# Tuning a minibinder against TonB

Target, the energy transducer TonB from Prevotellaceae: MRTITTTSSQGKSLDEVEVISKDAIAPKFMGNQDFGAFLMWIGNHLEYPSGHENEDARVVVAFTISNEGTITDIQILQEPSNPQFGQQVVKLLKQCPRWAPGRLASGKPTDIRYTLPIRFSKTRK

Starting minibinder, 74 residues: QVIYDYMEYNDDEAILYGRQGNRPVRVIVRPRRDSVTFTFRFDDGEDELIYEIEYDPRNPRRFFRGFVRERANQ

Co-folded model of the target and the binder:
Amino acid sequence: MRTITTTSSQGKSLDEVEVISKDAIAPKFMGNQDFGAFLMWIGNHLEYPSGHENEDARVVVAFTISNEGTITDIQILQEPSNPQFGQQVVKLLKQCPRWAPGRLASGKPTDIRYTLPIRFSKTRK
Amino acid sequence: QVIYDYMEYNDDEAILYGRQGNRPVRVIVRPRRDSVTFTFRFDDGEDELIYEIEYDPRNPRRFFRGFVRERANQ
Repeated sequence: MRTITTTSSQGKSLDEVEVISKDAIAPKFMGNQDFGAFLMWIGNHLEYPSGHENEDARVVVAFTISNEGTITDIQILQEPSNPQFGQQVVKLLKQCPRWAPGRLASGKPTDIRYTLPIRFSKTRK
Repeated sequence: QVIYDYMEYNDDEAILYGRQGNRPVRVIVRPRRDSVTFTFRFDDGEDELIYEIEYDPRNPRRFFRGFVRERANQ
């Protein structure tokens, strides 16, 4: 599984990864906002699948913030048998505004992959 | 358009209060042992529609392993 990022997907011995530097910079939602702002954006724009509001669901999605600041490689890792919940998550992530990409300590832009569990439910007040 | 105009917080959680048009919304941000949870509760008349997102801030370190595989030729 693996892999790139910057491509050396063909070979492996050449590049070192600057993985643990405390000087590395996380991607910034909409250029300058932290990950919490992205989570707020998700929650504010997510939609329950129409006609399925009485169904609870847990969706686990993985995605990459690319070295160009876009979401790529969206993958549903876990979802219920009703695919509409995962479809709502994918639909939303495809509409995501651009990011400032993550950077290694060297300053080089890099892909960063995230996994987010998202739960849909309804409750009586 | 969701607009938040009030927030409360203490050591256990933060609660943001807002509206989407005329629909009230609350967001509860709560640390847990291994993650932070954001819970969005949208008032839907007699019910609330709820989205809960779990975020592990230590997650970024896993991405670098995939990056390494892509840099090295086998």

The site on TonB combines a helix (Phe35 to Asn44), a strand (Leu116 to Thr123) and neighboring loops. The binder's fifth strand pairs with the target strand, backbone to backbone, while side chains from its sheet meet the helix.

All structures and binding changes here are computed, not measured. Each design is compared with the parent sequence, meaning the best so far, and every mutation is in the binder.

## Design 1

We begin with isoleucine in place of Val27, a third-strand residue resting on TonB's Met40. The variant's predicted grip is far looser than before, so the parent sequence stays. No reliable binding pose emerges; perhaps there is little room for an extra methyl group.

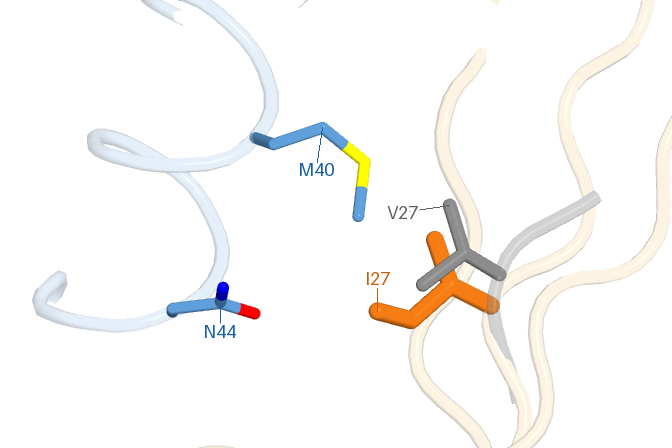
Isoleucine (new, orange) in place of Val27 (old, gray), overlaid on the parent pose beside TonB's Met40 and Asn44 (blue). Dashes in these pictures mark polar contacts in a single prediction; a bond that most other predictions lack is treated as absent in the text.

## Design 2

Next is isoleucine in place of Phe40, which reaches from the fourth strand to TonB's Met40 and Gly43. The prediction flags a large affinity loss, and the mutation is dropped. The binder cannot be placed confidently. Glycine leaves a shallow patch on the helix, which a broad ring may cover better than a branched chain.

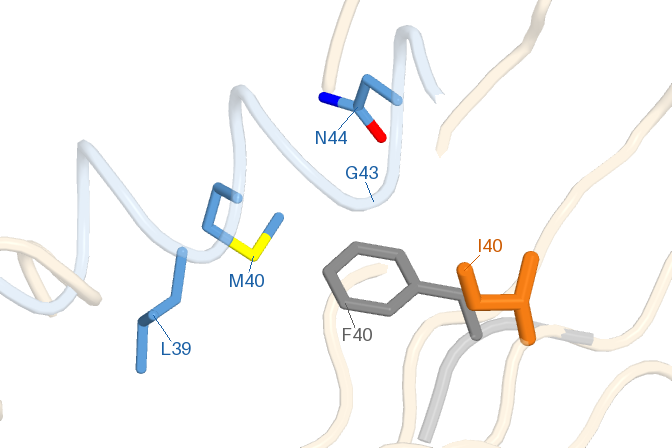
Isoleucine in place of Phe40, overlaid on the parent pose near TonB's Met40 and Gly43.

## Design 3

This design has alanine in place of Asp43 and glycine in place of Val68. The fourth-strand aspartate forms a salt bridge with TonB's Lys125; the valine, in the binder's helix, has no steady target contact.

The variant is a keeper, predicted to bind better, and becomes the parent sequence. Neither new residue holds a contact, but the pose shifts. Binder Gln1 meets TonB's His45 and binder Val2 gains backbone hydrogen bonding with TonB's Asn44, while binder Tyr4 loses contacts. The benefit looks indirect, and this comparison cannot separate the mutations.

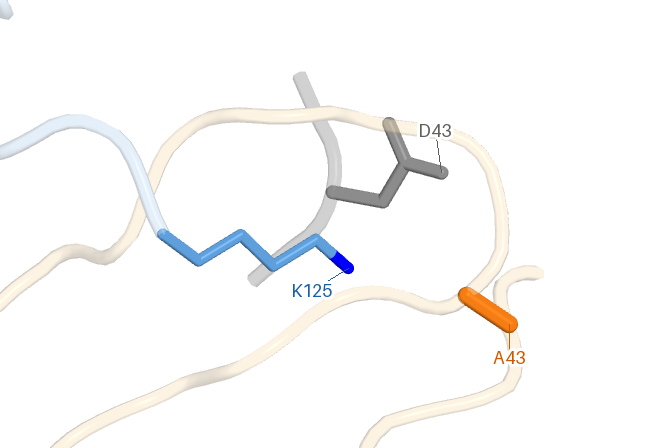
Alanine in place of Asp43 near TonB's Lys125, with the old binder overlaid on the new pose.

## Design 4

Here we have lysine in place of Arg41 and serine in place of Glu54. The fourth-strand arginine touches TonB's Lys125, and the fifth-strand glutamate forms salt bridges with TonB's Arg58 and Arg119.

The modelled grip is far looser, so neither is kept. The pose shifts, and the serine retains the backbone bond to TonB's Pro117 but loses the salt bridges. The lysine sits near the like-charged Lys125. Either electrostatic change could hurt.

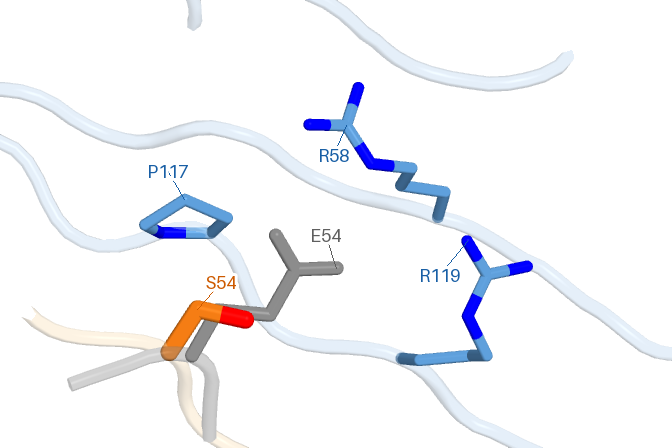
Serine in place of Glu54, with TonB's Arg58, Pro117 and Arg119.

## Design 5

Aspartate returns in place of Ala43, which has no steady target contact. The prediction flags little change in affinity, and alanine stays. The salt bridge does not return, though binder Tyr4 regains its hydrogen bond to TonB's Asn44. This points to Gly68 as the likely source of design 3's gain.

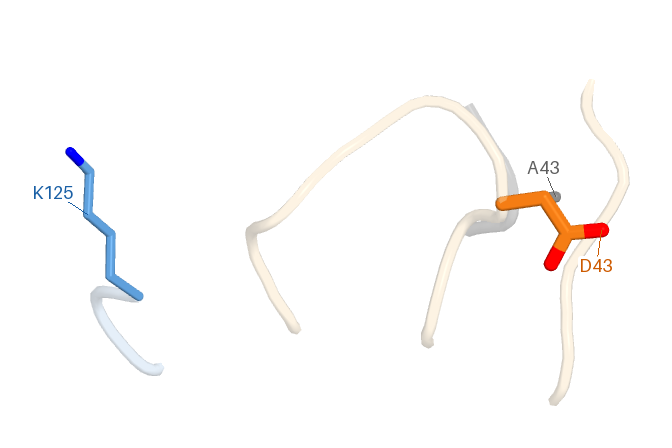
Aspartate in place of Ala43, with TonB's Lys125.

## Design 6

Valine goes in place of both Leu16 and Leu49. The former, on the second strand, touches TonB's Met40; the latter, on the fifth, meets TonB's Tyr48, Glu53 and Lys122.

This variant is dropped, with far worse predicted binding. Val16 loses hold of Met40, and Val49 no longer reaches Glu53. Valine may be too short at either position.

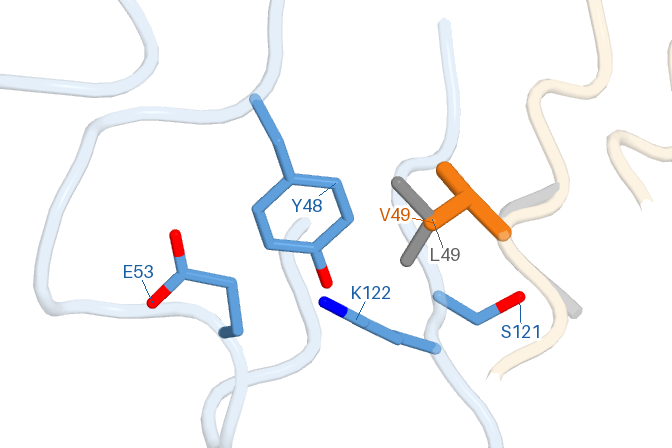
Valine in place of Leu49, with TonB's Tyr48, Glu53 and Lys122.

## Design 7

This design pairs methionine in place of Phe40 with alanine in place of Ile50. In the current parent sequence, the ring only grazes TonB's Gly43, while the isoleucine's backbone pairs with TonB's Ser121.

The computed grip is far looser, and both are discarded. No dependable pose is found. Losing the ring could be responsible, as could alanine's weaker preference for strands.

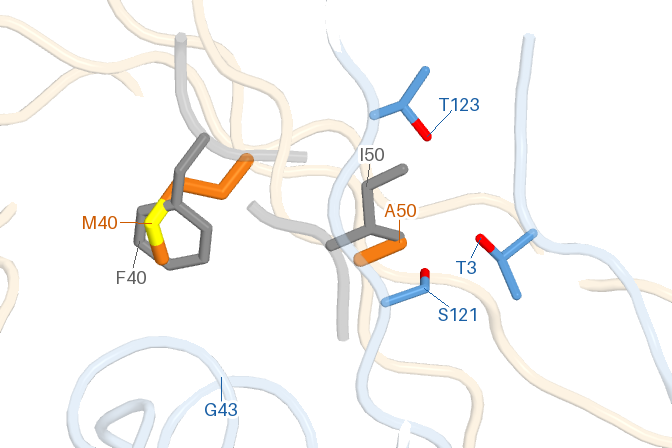
Methionine in place of Phe40 and alanine in place of Ile50, with TonB's Gly43, Ser121 and Thr123.

## Design 8

Lysine goes in place of Tyr55, a fifth-strand residue lying against TonB's Arg2, Phe35, Leu39 and Leu116. The flag is for a large predicted affinity loss, so tyrosine stays. The binder's placement becomes uncertain, plausibly because a positive charge suits neither the hydrophobic patch nor the nearby arginine.

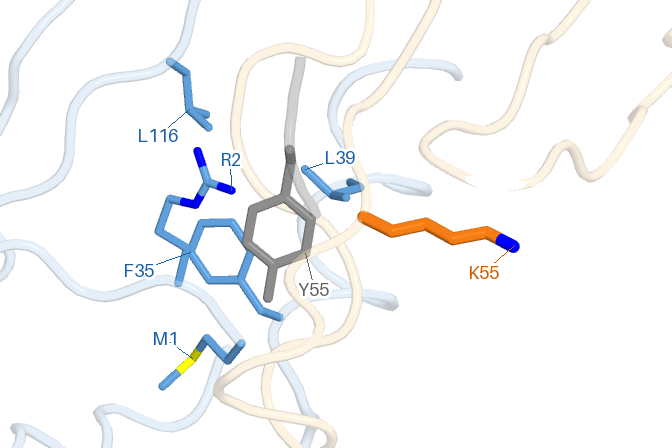
Lysine in place of Tyr55, overlaid on the parent pose with TonB's Arg2, Phe35, Leu39 and Leu116.

## Design 9

Next is threonine in place of Asp47, which starts the fifth strand and forms a salt bridge with TonB's Lys122. The variant is dropped: it is expected to bind far worse. Threonine only brushes the lysine, the pose shifts, and binder Glu46 loses its backbone bond to TonB's Lys125. The charge pair probably anchors this end of the strand.

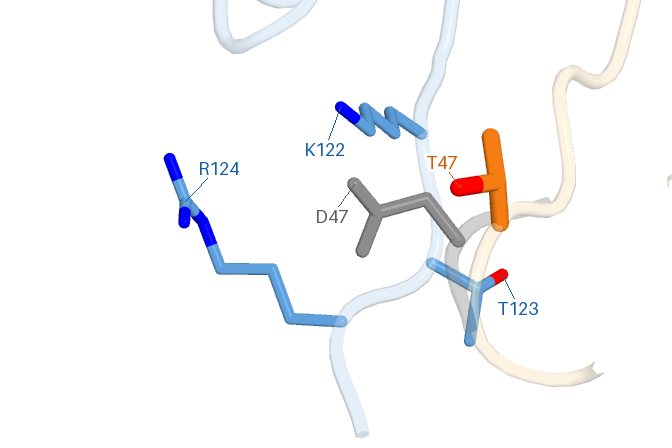
Threonine in place of Asp47, with TonB's Lys122, Thr123 and Arg124.

## Design 10

The mutations are lysine in place of Val36 and aspartate in place of Glu46. The fourth-strand valine lightly touches TonB's Leu39, and the loop glutamate bonds backbone to backbone with TonB's Lys125.

The predicted grip is far looser, and neither carries forward. With no trustworthy pose, the cause is unclear, though a charge beside hydrophobic Leu39 is one candidate.

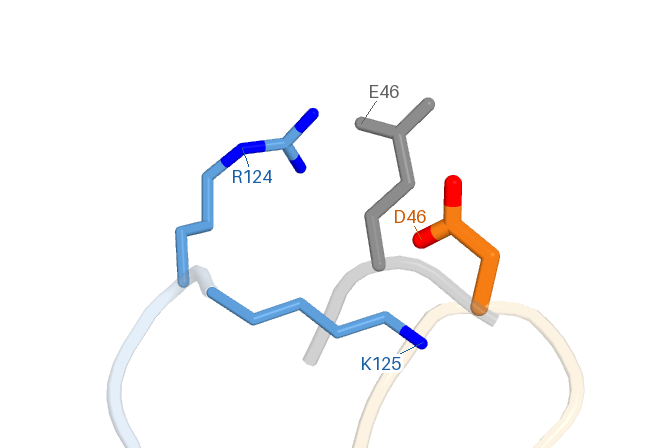
Aspartate in place of Glu46, overlaid on the parent pose with TonB's Arg124 and Lys125.

## Design 11

Now leucine goes in place of Val36, and glutamate in place of the loop residue Asp56. The old residues skim TonB's Leu39 and Arg2, respectively.

The prediction flags essentially unchanged affinity, so the parent sequence stands. Leucine packs more fully against Leu39, glutamate finds no steady partner, and binder Tyr55 loses TonB's Phe35. Small gains and losses may cancel.

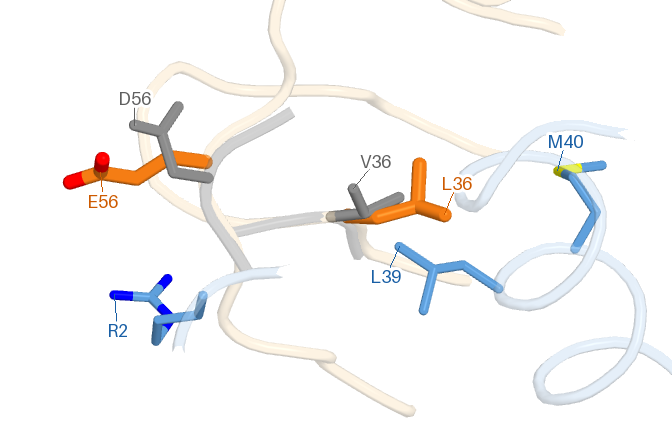
Leucine in place of Val36 and glutamate in place of Asp56, with TonB's Arg2, Leu39 and Met40.

## Design 12

The fifth strand takes isoleucine in place of Tyr51 and leucine in place of Ile53. The tyrosine touches TonB's Leu46 and Phe120 and hydrogen-bonds to the target backbone at Leu46 and Tyr48. The old isoleucine meets TonB's Leu39, Ile42 and Leu116.

Predicted binding shows no gain and no loss, and the pair is not kept. Ile51 preserves the packing without the hydrogen bonds, and Leu53 trades TonB's Leu116 for Ile118. Hydrophobic coverage may suffice here, although new contacts with TonB's Glu47 could be compensating.

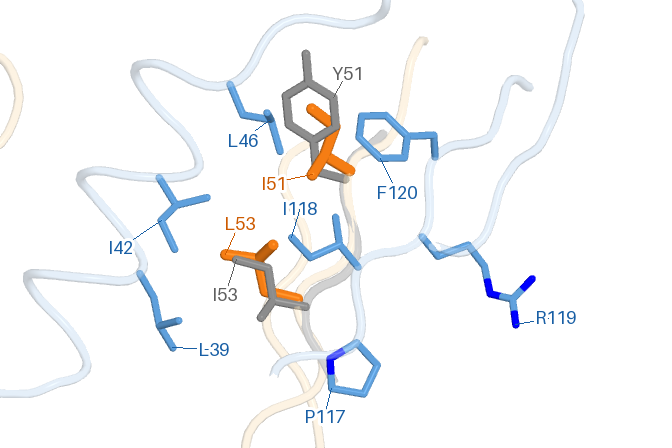
Isoleucine in place of Tyr51 and leucine in place of Ile53, with TonB's Leu39, Ile42, Leu46, Ile118 and Phe120.

## Design 13

Phenylalanine goes in place of Asp56, the loop residue that grazes TonB's Arg2. The modelled grip is tighter, making this the new parent sequence. Phe56 lies against TonB's Ser8, Ser9 and Gly11, and the backbones of binder Phe56 and Arg58 hydrogen-bond to TonB's Ser13. The ring may give the target's N-terminal stretch a surface to settle on.

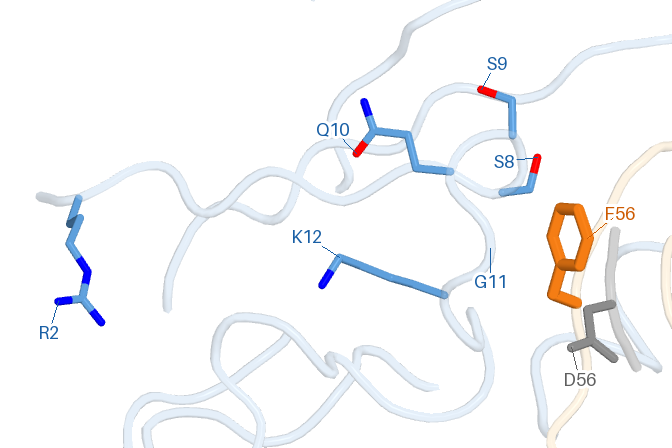
Phenylalanine in place of Asp56, with TonB's Arg2 and Ser8 through Lys12.

## Design 14

Here glycine goes in place of Ala72, a helix residue whose backbone hydrogen-bonds to TonB's Asn44. The prediction flags an affinity loss, so alanine remains. That bond disappears, as does one from binder Gln74 to TonB's Gln33. Glycine's flexibility may fray the end of the helix.

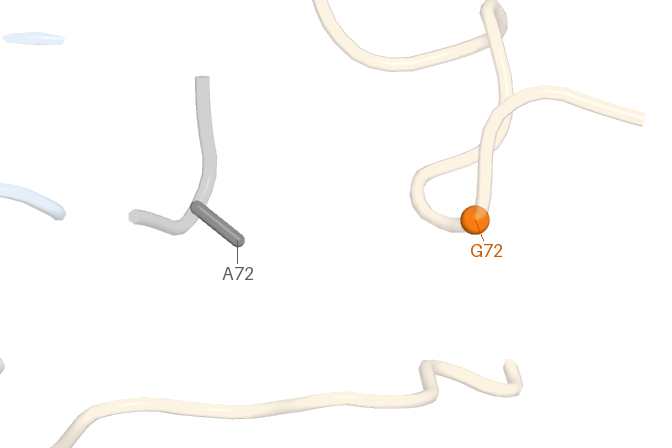
Glycine in place of Ala72, with the old binder overlaid on the new pose and no target residue close enough to draw.

## Design 15

Arginine goes in place of Leu49, which contacts TonB's Tyr48, Glu53 and Lys122. This is a keeper, expected to bind better, and it becomes the parent sequence.

Arg49 holds on to Tyr48 and Glu53 but leaves Lys122. The pose shifts, bringing binder Tyr4 and Val27 onto TonB's Met40 as binder Val29 leaves it. Arginine has the reach that valine lacks, and its charge may complement Glu53, though no salt bridge is seen.

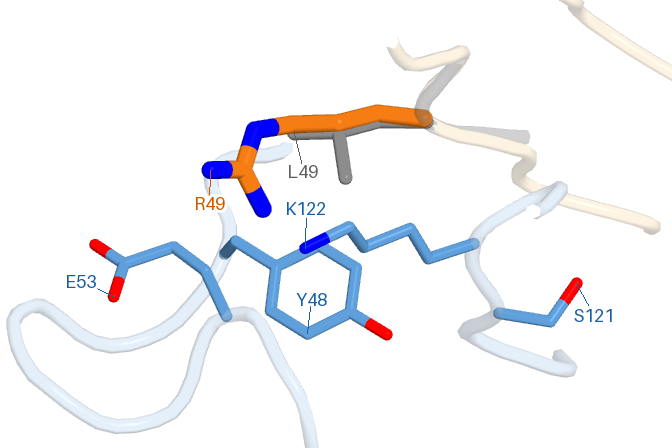
Arginine in place of Leu49, with TonB's Tyr48, Glu53 and Lys122.

## Design 16

Next comes glutamate in place of Arg71, a helix residue salt-bridged to TonB's Asp34. The predicted grip is about as tight as before, and arginine stays. Glutamate makes no lasting target contact, suggesting that this bridge contributes little, as is common for charge pairs exposed to water.

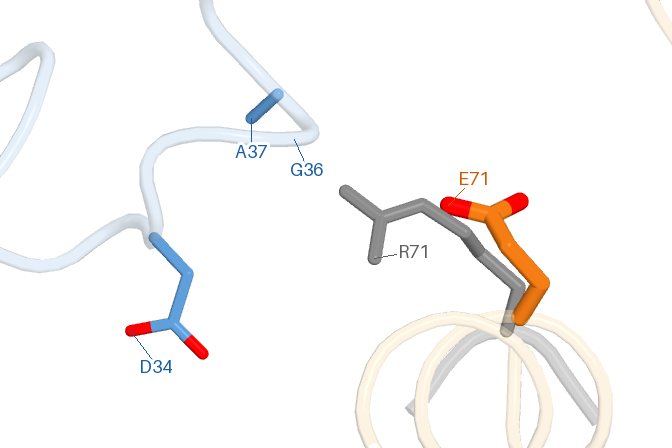
Glutamate in place of Arg71, with TonB's Asp34, Gly36 and Ala37.

## Design 17

Asparagine goes in place of Phe40, which now rests on TonB's Met40 and Gly43. The flag is for a large computed affinity loss, and the mutation is discarded. No convincing pose remains. Since hydrophobic isoleucine also fares badly here, the ring's size and shape probably matter.

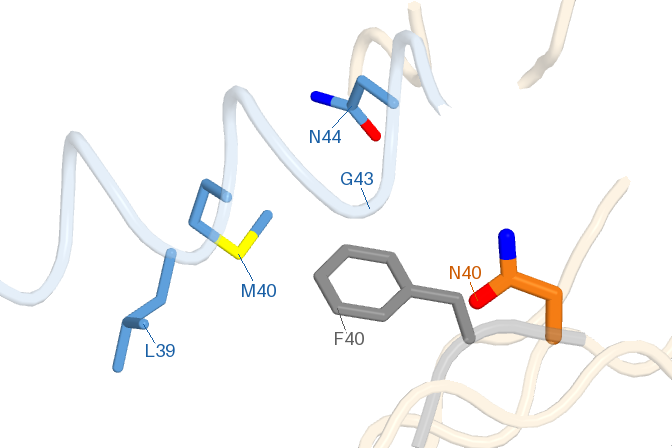
Asparagine in place of Phe40, overlaid on the parent pose near TonB's Met40 and Gly43.

## Design 18

Phenylalanine goes in place of Glu52, a fifth-strand residue whose backbone pairs with TonB's Arg119. The variant is dropped, predicted to bind far worse, and has no reliable pose. A backbone contact alone does not explain this, though glutamate's charge may suit the nearby target arginines.

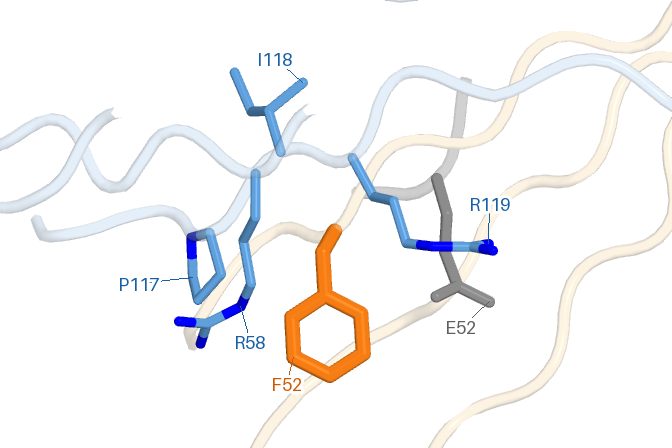
Phenylalanine in place of Glu52, overlaid on the parent pose with TonB's Arg58 and Pro117 through Arg119.

## What TonB wants from a binder

Design 15 is the best overall, with far better predicted binding than the start. It carries alanine in place of Asp43, arginine in place of Leu49, phenylalanine in place of Asp56 and glycine in place of Val68.

Final sequence: QVIYDYMEYNDDEAILYGRQGNRPVRVIVRPRRDSVTFTFRFADGEDERIYEIEYFPRNPRRFFRGFGRERANQ

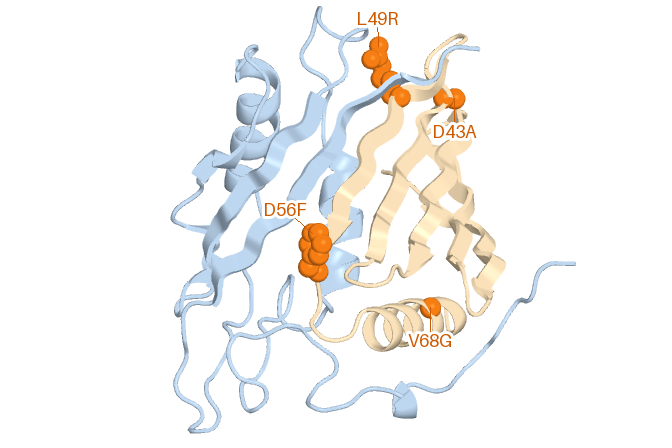
The final complex, with TonB pale blue, the binder pale orange and the mutated side chains as orange spheres.

The predictions favor a binder strand that pairs with TonB through the backbones of positions 48, 50, 52 and 54, beside a hydrophobic face covering the target helix. On that face they favor valine at 27 and aromatic rings at 40 and 55, while 36, 51 and 53 appear to tolerate other hydrophobic residues.

Along the strand, they favor aspartate at 47 opposite TonB's Lys122, a long side chain such as arginine at 49, and glutamate at 52 and possibly 54. Phenylalanine is preferred at 56, although its role is uncertain: in the final pose it touches TonB's Pro117 instead of the N-terminal stretch. Glycine at 68 seems to help indirectly.

They argue against removing the ring at 40, putting lysine into the hydrophobic patch at 55, stripping negative charge from binder residues facing TonB's strand, or placing glycine at 72.